# Mutations at the interface of a minibinder and a bacterial beta flower protein

The starting design is a 67-residue helical minibinder directed at a bacterial 4-fold beta flower domain-containing protein. All structures and binding effects described here are computed and, however plausible, have not been measured.

Target sequence: MSETTLYDRKGRPVAYVVEDGAIHLWTGQAVCYIESDRLYGWNGRHLGWFKDGVLYDGRGLRVGFTRAKCPSATYAEPAKYAKYARYAKYARYAAHAQRPLSTSSSDQDLKDFLQSGKS

Starting binder: SAFMRIVLAIVRVYLVTGMDDHEDLWILFQKEAKKLGFPVTKKNFRRFKRAFKRRAGLPPTPEDDLQ

Predicted structure:
Amino acid sequence: MSETTLYDRKGRPVAYVVEDGAIHLWTGQAVCYIESDRLYGWNGRHLGWFKDGVLYDGRGLRVGFTRAKCPSATYAEPAKYAKYARYAKYARYAAHAQRPLSTSSSDQDLKDFLQSGKS
Amino acid sequence: SAFMRIVLAIVRVYLVTGMDDHEDLWILFQKEAKKLGFPVTKKNFRRFKRAFKRRAGLPPTPEDDLQ
């Protein structure tokens, strides 16, 4: 029942995290998941990190935010569409070596970054 | 009209979330059309994409008329 919205740097509610760590786009599709502060795609690739309410890309740059961490005022959330996944999660690949996490912003758009995790 | 209700609902989601990919729009169109009993056809989806992009302020692409 408790779901945590992920906002892009402009304050747009792009996705949300459910209790088991899965990340769904607003269309309902599962695209990524969080395990032990690591962000993986549904395709099993290690994509980045999630620490203290901030998503970091593979270069350690900030790409997404919870409401409390978002650098912009957040938009009101529209109603969520029904959740779905096209495939079961793939077995995850080994995580990349830990990188320093930066306060600098990624050039990547949050929606595109998360969509790279699609199977 | 049912058609314009579908268009406005999805424009509202786009303005808030930024979602405008072809696959996302097709999924959302199907879900909204089914709520209203509006026919889910490729012809109607192409009509929807044109109306959606006009209202969202997005440029059309040639693929909009082919898919």

The binder lies across a surface formed mostly by target loops. In its first helix, Val16 and Thr17 rest on the target's Pro13 and Pro78. In the following loop, Met19 lies against the target's Leu25, Trp26, Thr27 and Lys111. The second helix presents acidic side chains to the target's Arg86, Gln115 and Lys118, and then runs past its Tyr81 and Tyr84. Each variant is built on, and compared with, the best design so far, called the incumbent.

## The second and third helices

K43E reverses a charge in the binder's third helix, where Lys43 has no persistent contact with the target. The predicted effect on binding is neutral, and the starting design remains the incumbent. Glu43 makes no persistent contact either, so the charge here probably matters little.

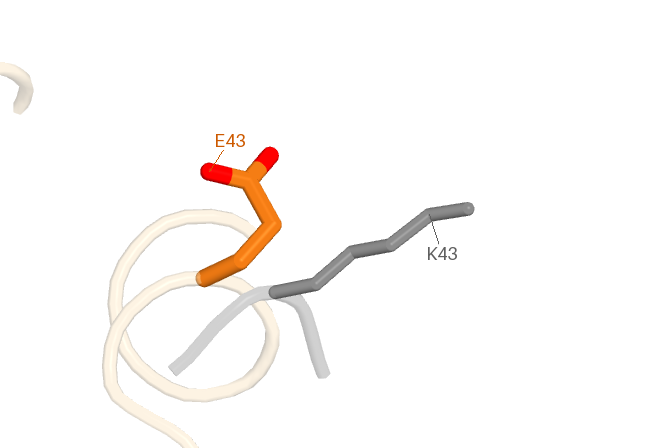
K43E, with the old side chain in gray and the new one in orange; target residues, blue in these close-ups, are too distant to appear. In every panel, a dashed line is a polar contact in that particular model; the text follows the consensus of the predictions, so the two can differ.

E23D and K35D together alter the second helix, where Glu23 forms salt bridges with the target's Arg86 and Lys118, and Lys35 grazes its Tyr81. If both are engineered into the binder, the target is expected to find it an essentially unchanged partner, and neither is kept. The variant cannot be placed reliably, so the fate of the salt bridges is unknown.

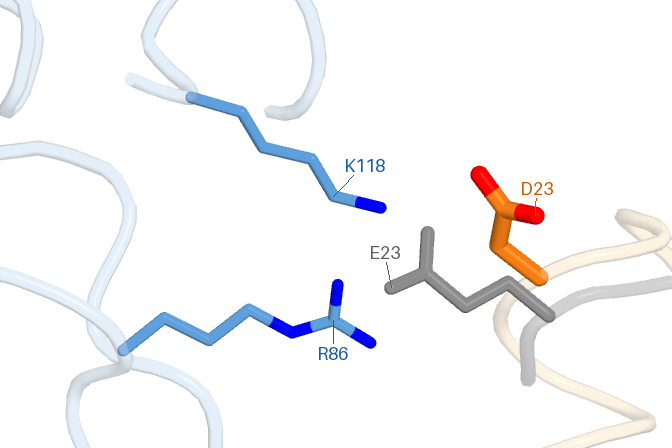
E23D beside the target's Arg86 and Lys118.

E32K replaces a binder glutamate that both hydrogen-bonds to the target's Tyr81 and lies against it. In summary, the prediction is a setback, and Glu32 stays. No trustworthy pose emerges, but lysine cannot accept a hydrogen bond from a tyrosine hydroxyl as a carboxylate can, which may explain the loss.

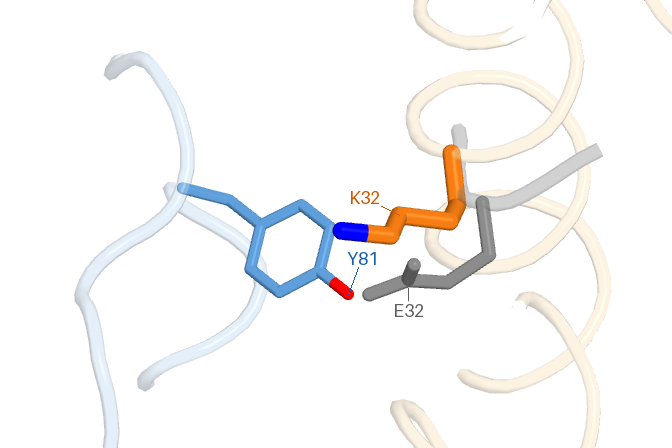
E32K beside the target's Tyr81.

The next variant combines D24N and K31F. The binder's Asp24 contacts the target's Thr27 and hydrogen-bonds to its Gln115, while Lys31 bonds to the target backbone at Thr27 and Ala82 and rests on Tyr81. With this pair, binding drops in the model, and the incumbent stands. The pose is uncertain. Losing either the acidic charge or the lysine's hydrogen-bond donor could be responsible.

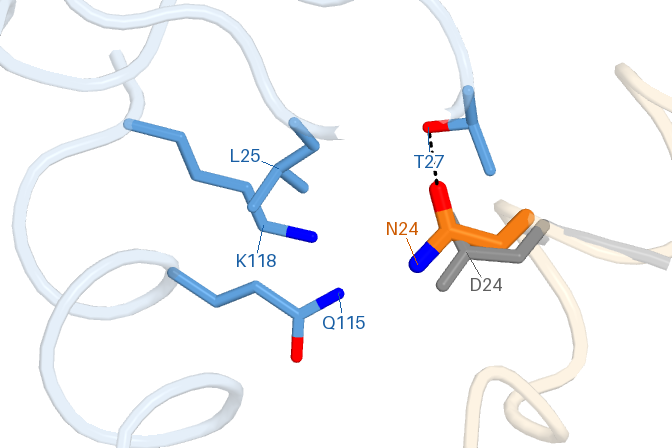
D24N with the target's Leu25, Thr27, Gln115 and Lys118.

## The first helix and the edges of the site

V16A trims a first-helix valine that sits against the target's Pro13, Tyr75 and Pro78. The computed outcome is a gain in binding, and this variant becomes the incumbent. Ala16 retains only the Pro78 contact, and the binder's Met19 leaves the target's Leu25. Reduced contact does not explain a gain, although a methyl group may fit beside the rigid prolines more comfortably than a branched side chain.

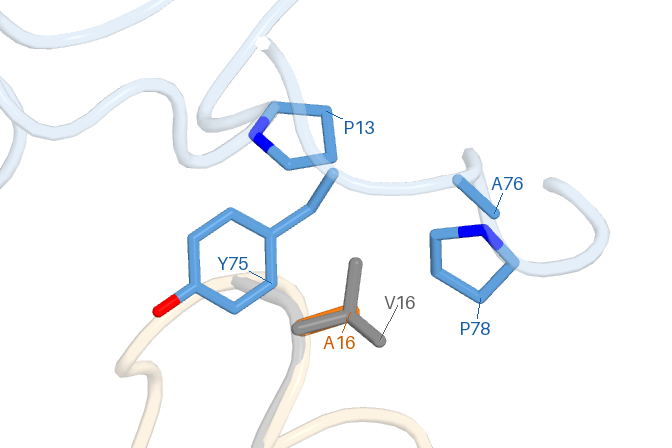
V16A among the target's Pro13, Tyr75, Ala76 and Pro78.

D20E and D24R change the binder's Asp20, a loop residue that only brushes the target's Lys111, and Asp24, which meets the target's Thr27 and Gln115. Predicted binding by this variant trails far behind that of the incumbent, and both aspartates stay. No dependable pose is found. A bulky, positive arginine may be unwelcome near the target's Lys111 and Lys118, but its effect cannot be separated from that of Glu20.

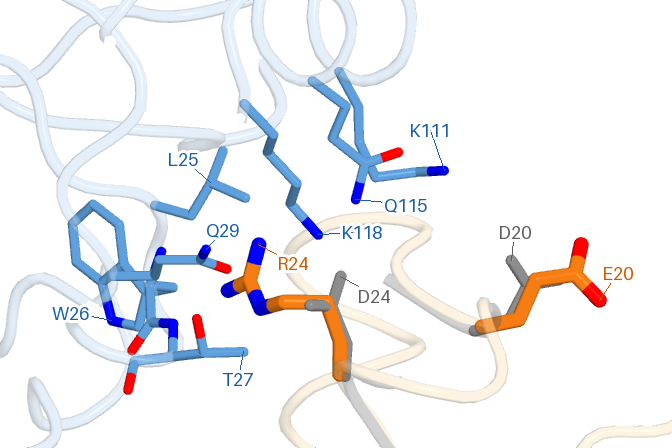
D24R and D20E laid onto the earlier design's pose, near target residues including Thr27, Lys111, Gln115 and Lys118.

L15M exchanges a first-helix leucine that makes only glancing contact with the target's Tyr75. Its modelled effect on binding is neutral, and it is not adopted. Met15 is just as peripheral, which probably accounts for the result, although the binder's Lys31 picks up contact with the target's Tyr84.

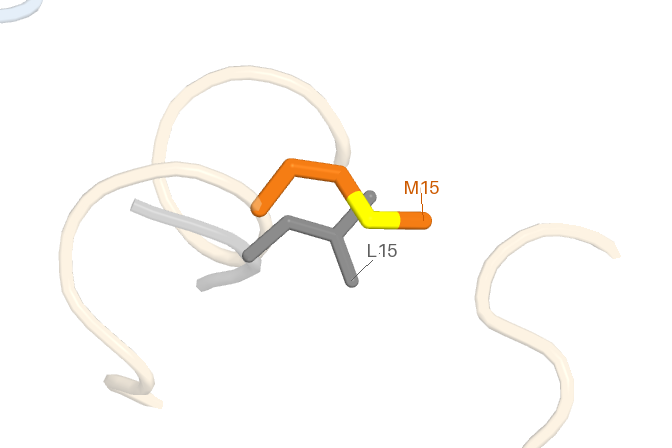
L15M, with no target residue near enough to be drawn.

K35E reverses the charge of the binder lysine at the fringe of the target's Tyr81. With this mutation, the target is predicted to find the binder neither tighter nor looser, so Lys35 stays. Glu35 has no lasting contact. Elsewhere, the target's Lys111 gains contact with the binder's Met19 and a salt bridge to its Asp24, without evident benefit.

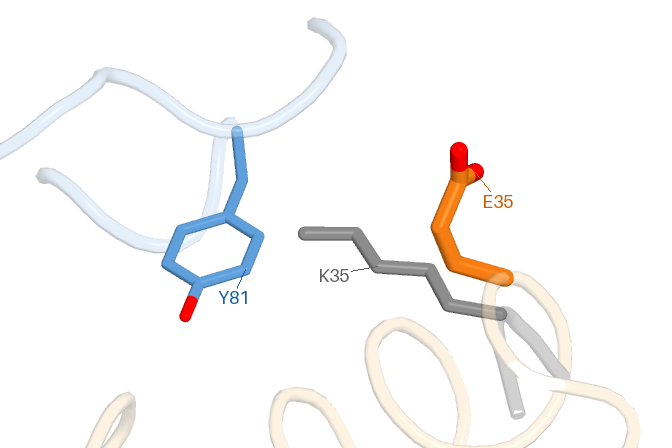
K35E near the target's Tyr81.

## The binder loop and the Tyr81 patch of the target

M19L and E23D are introduced together. In the incumbent, Met19 rests on the target's Thr27, and Glu23 pairs with its Arg86 and Lys118. In summary, the prediction is an improvement, and both mutations are carried forward.

Leu19 settles against the target's Leu25 and Trp26, while the shorter Asp23 holds no stable contact in this model. The binder's Asp20 now pairs with the target's Lys111. Its Asp21 pairs with the target's Lys118 and trades a hydrogen bond to Gln115 for simple packing. Better hydrophobic fit and rearranged charges could both contribute, and neither mutation can be credited alone.

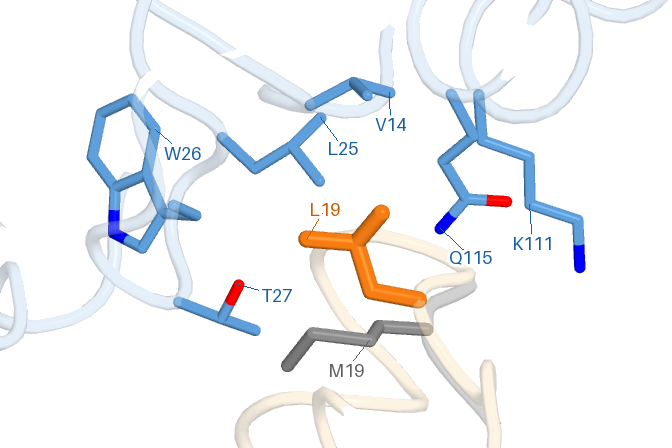
M19L with the target's Val14, Leu25, Trp26, Thr27, Lys111 and Gln115.

G18E and K31D introduce acidic side chains into the binder. Gly18 hydrogen-bonds through its backbone to the target's Lys111, and Lys31 lies on the target's Tyr81 while bonding to the backbone of Ala82. Binding falls, according to the model, and the pair is dropped.

Glu18 keeps the backbone bond and adds a salt bridge to the target's Arg12. Asp31 still touches Tyr81 but loses the bond to Ala82. The binder's Asp24 switches its hydrogen bond from the target's Gln115 to Tyr84, Thr17 leaves the target's Pro78, and Asp21 leaves Gln115. These disturbances appear to outweigh the new ion pair, though either mutation could cause them.

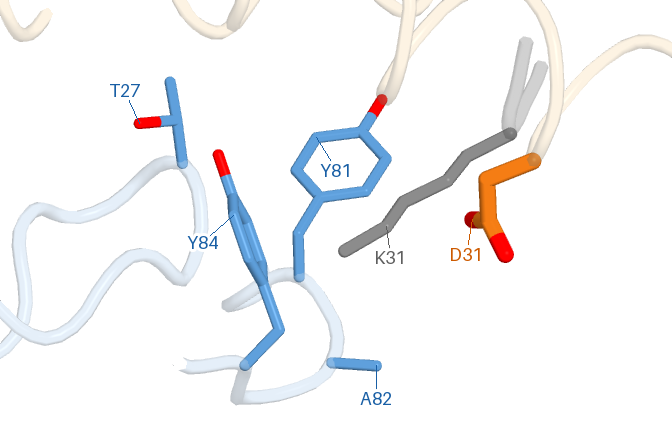
K31D with the target's Thr27, Tyr81, Ala82 and Tyr84.

E32L puts a hydrophobic side chain in place of the binder glutamate that contacts and hydrogen-bonds to the target's Tyr81. The predicted outcome is a large loss of binding, and Glu32 is retained. Leu32 still lies on Tyr81 but cannot bond to it. The binder's Val13 and Asp21 lose contact with the target's Tyr81 and Gln115, respectively, while Leu19 and Lys31 gain contact with its Lys111 and Tyr84. Taken with E32K, this suggests that position 32 needs a hydrogen-bond acceptor.

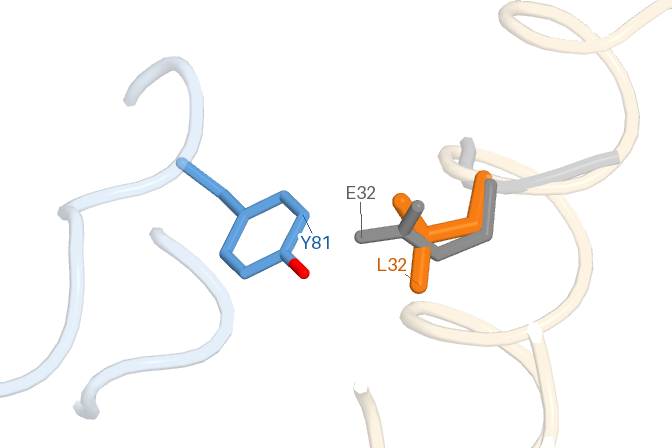
E32L against the target's Tyr81.

D21S alters a binder loop residue that rests on the target's Gln115 and forms a salt bridge with its Lys118. Modelled binding by this variant far surpasses that of the incumbent, which it replaces. Ser21 only skims Gln115 and has no salt bridge, so its contacts do not explain the gain. A small, neutral residue may ease crowding or charge repulsion beside the binder's Asp20, Asp23 and Asp24.

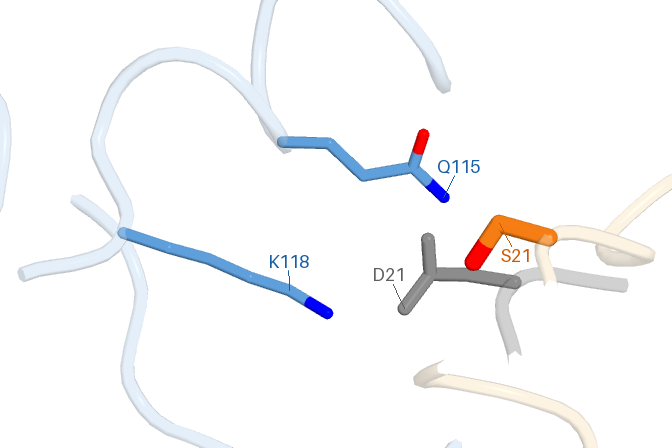
D21S near the target's Gln115 and Lys118.

K31M swaps the binder's Lys31 for an uncharged side chain of similar length. In the incumbent, this lysine bonds to the target backbone at Thr27 and Ala82 and lies along Tyr81 and Tyr84. The computed effect on binding is negative, and Lys31 stays. Met31 preserves the tyrosine packing but loses the hydrogen bonds. The amino group therefore seems to matter, consistent with the paired variants carrying Phe31 or Asp31.

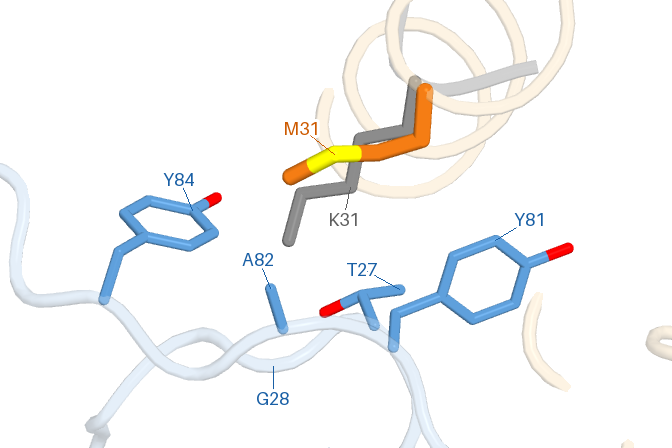
K31M with the target's Thr27, Gly28, Tyr81, Ala82 and Tyr84.

## The first helix and its adjoining loop

D20E, this time alone, lengthens the binder side chain that pairs with the target's Lys111. The target is expected to find this variant a looser partner, and Asp20 is kept. Glu20 forms the same salt bridge, so the contacts offer no explanation. Aspartate may suit the loop geometry better, or cost less entropy to hold in place.

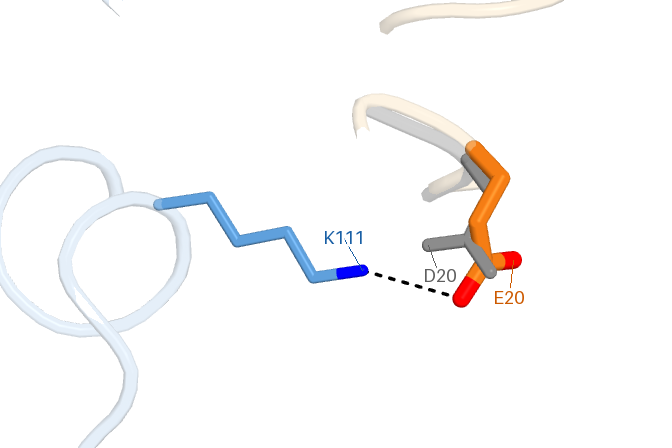
D20E beside the target's Lys111.

L19I substitutes an isomer for the binder leucine resting on the target's Trp26. In summary, the model gives a major setback, and Leu19 remains. Ile19 touches both Trp26 and Thr27 of the target, but the binder's Gly18 loses its backbone bond to the target's Lys111. Isoleucine branches next to the backbone, unlike leucine or methionine, and may distort the loop.

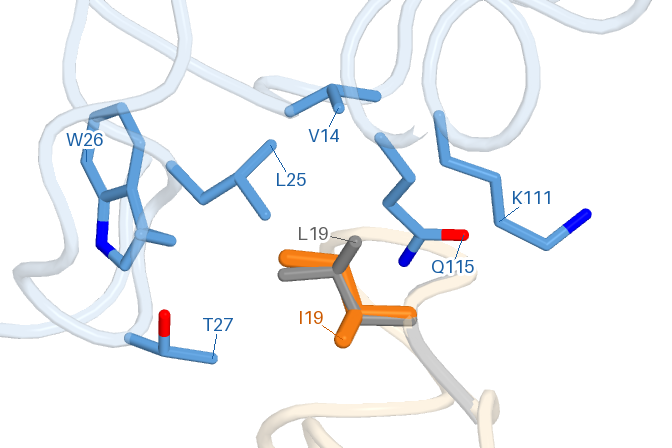
L19I with the target's Val14, Leu25, Trp26, Thr27, Lys111 and Gln115.

M4L changes a residue early in the binder's first helix that has no persistent target contact. Binding holds steady in the model, and the mutation is not taken up. Leu4 also stays clear of the target, so this conservative exchange probably leaves the interface undisturbed.

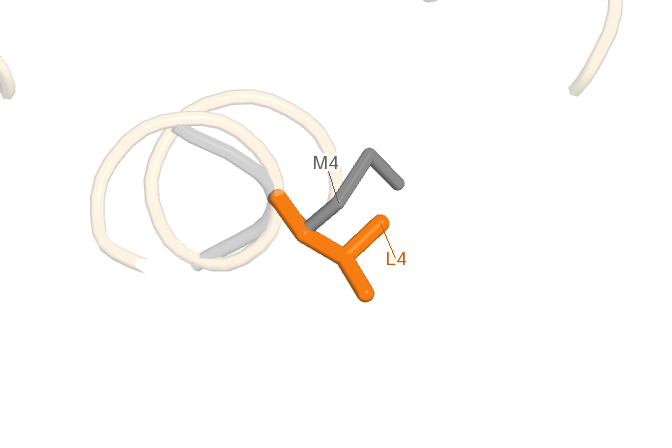
M4L, with no target residue close enough to be shown.

S21M enlarges the binder loop residue that lightly touches the target's Gln115. The predicted outcome is a severe loss of binding, and Ser21 stays. The variant has no reliable pose, but the ranking of serine above both aspartate and methionine suggests that a small side chain suits this position.

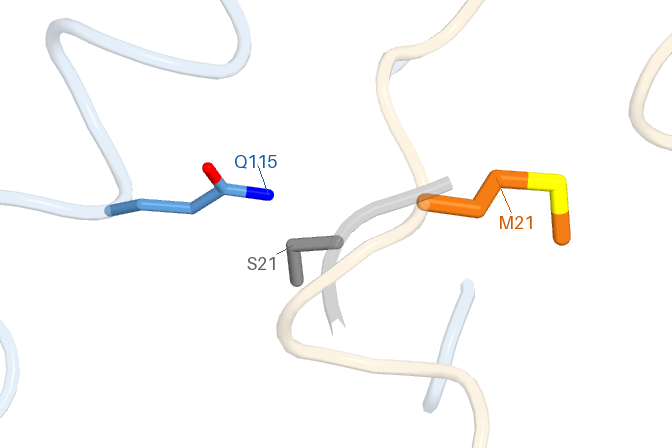
S21M laid onto the earlier design's pose, beside the target's Gln115.

## The complete interface

The best design carries V16A, M19L, D21S and E23D. It is predicted to bind far better than the starting design, and its interface is modelled with confidence.

Final binder: SAFMRIVLAIVRVYLATGLDSHDDLWILFQKEAKKLGFPVTKKNFRRFKRAFKRRAGLPPTPEDDLQ

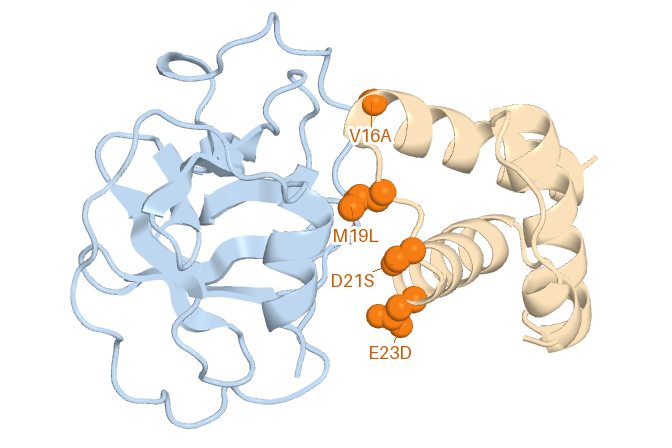
The final complex, with the target in pale blue, the binder in pale orange and side chains that differ from the start as orange spheres.

Around the target's Tyr81 and Tyr84, the predictions favor packing by the binder's Val13, Ile27 and Leu28, supported by hydrogen bonds. Binder position 31 favors a lysine that reaches the target backbone at Thr27 and Ala82, and position 32 a glutamate that bonds to Tyr81. Hydrophobic replacements at either position weaken predicted binding, as does lysine at 32.

At the target's Pro13, Trp26 and Pro78, the predictions favor a compact fit, with the binder's small Ala16 alongside Thr17 and Leu19. Branching next to the backbone is best avoided at position 19.

Facing the target's Lys111, Gln115 and Lys118, the favored arrangement uses short side chains. The binder's Gly18 backbone and Asp20 engage Lys111, Asp23 and Asp24 pair with Lys118 in the final model, and Asp24 also bonds to Gln115. The predictions prefer a small, neutral serine at binder position 21, and argue against bulk there, against glutamate at 20 and, less directly, against removing the negative charge at 24.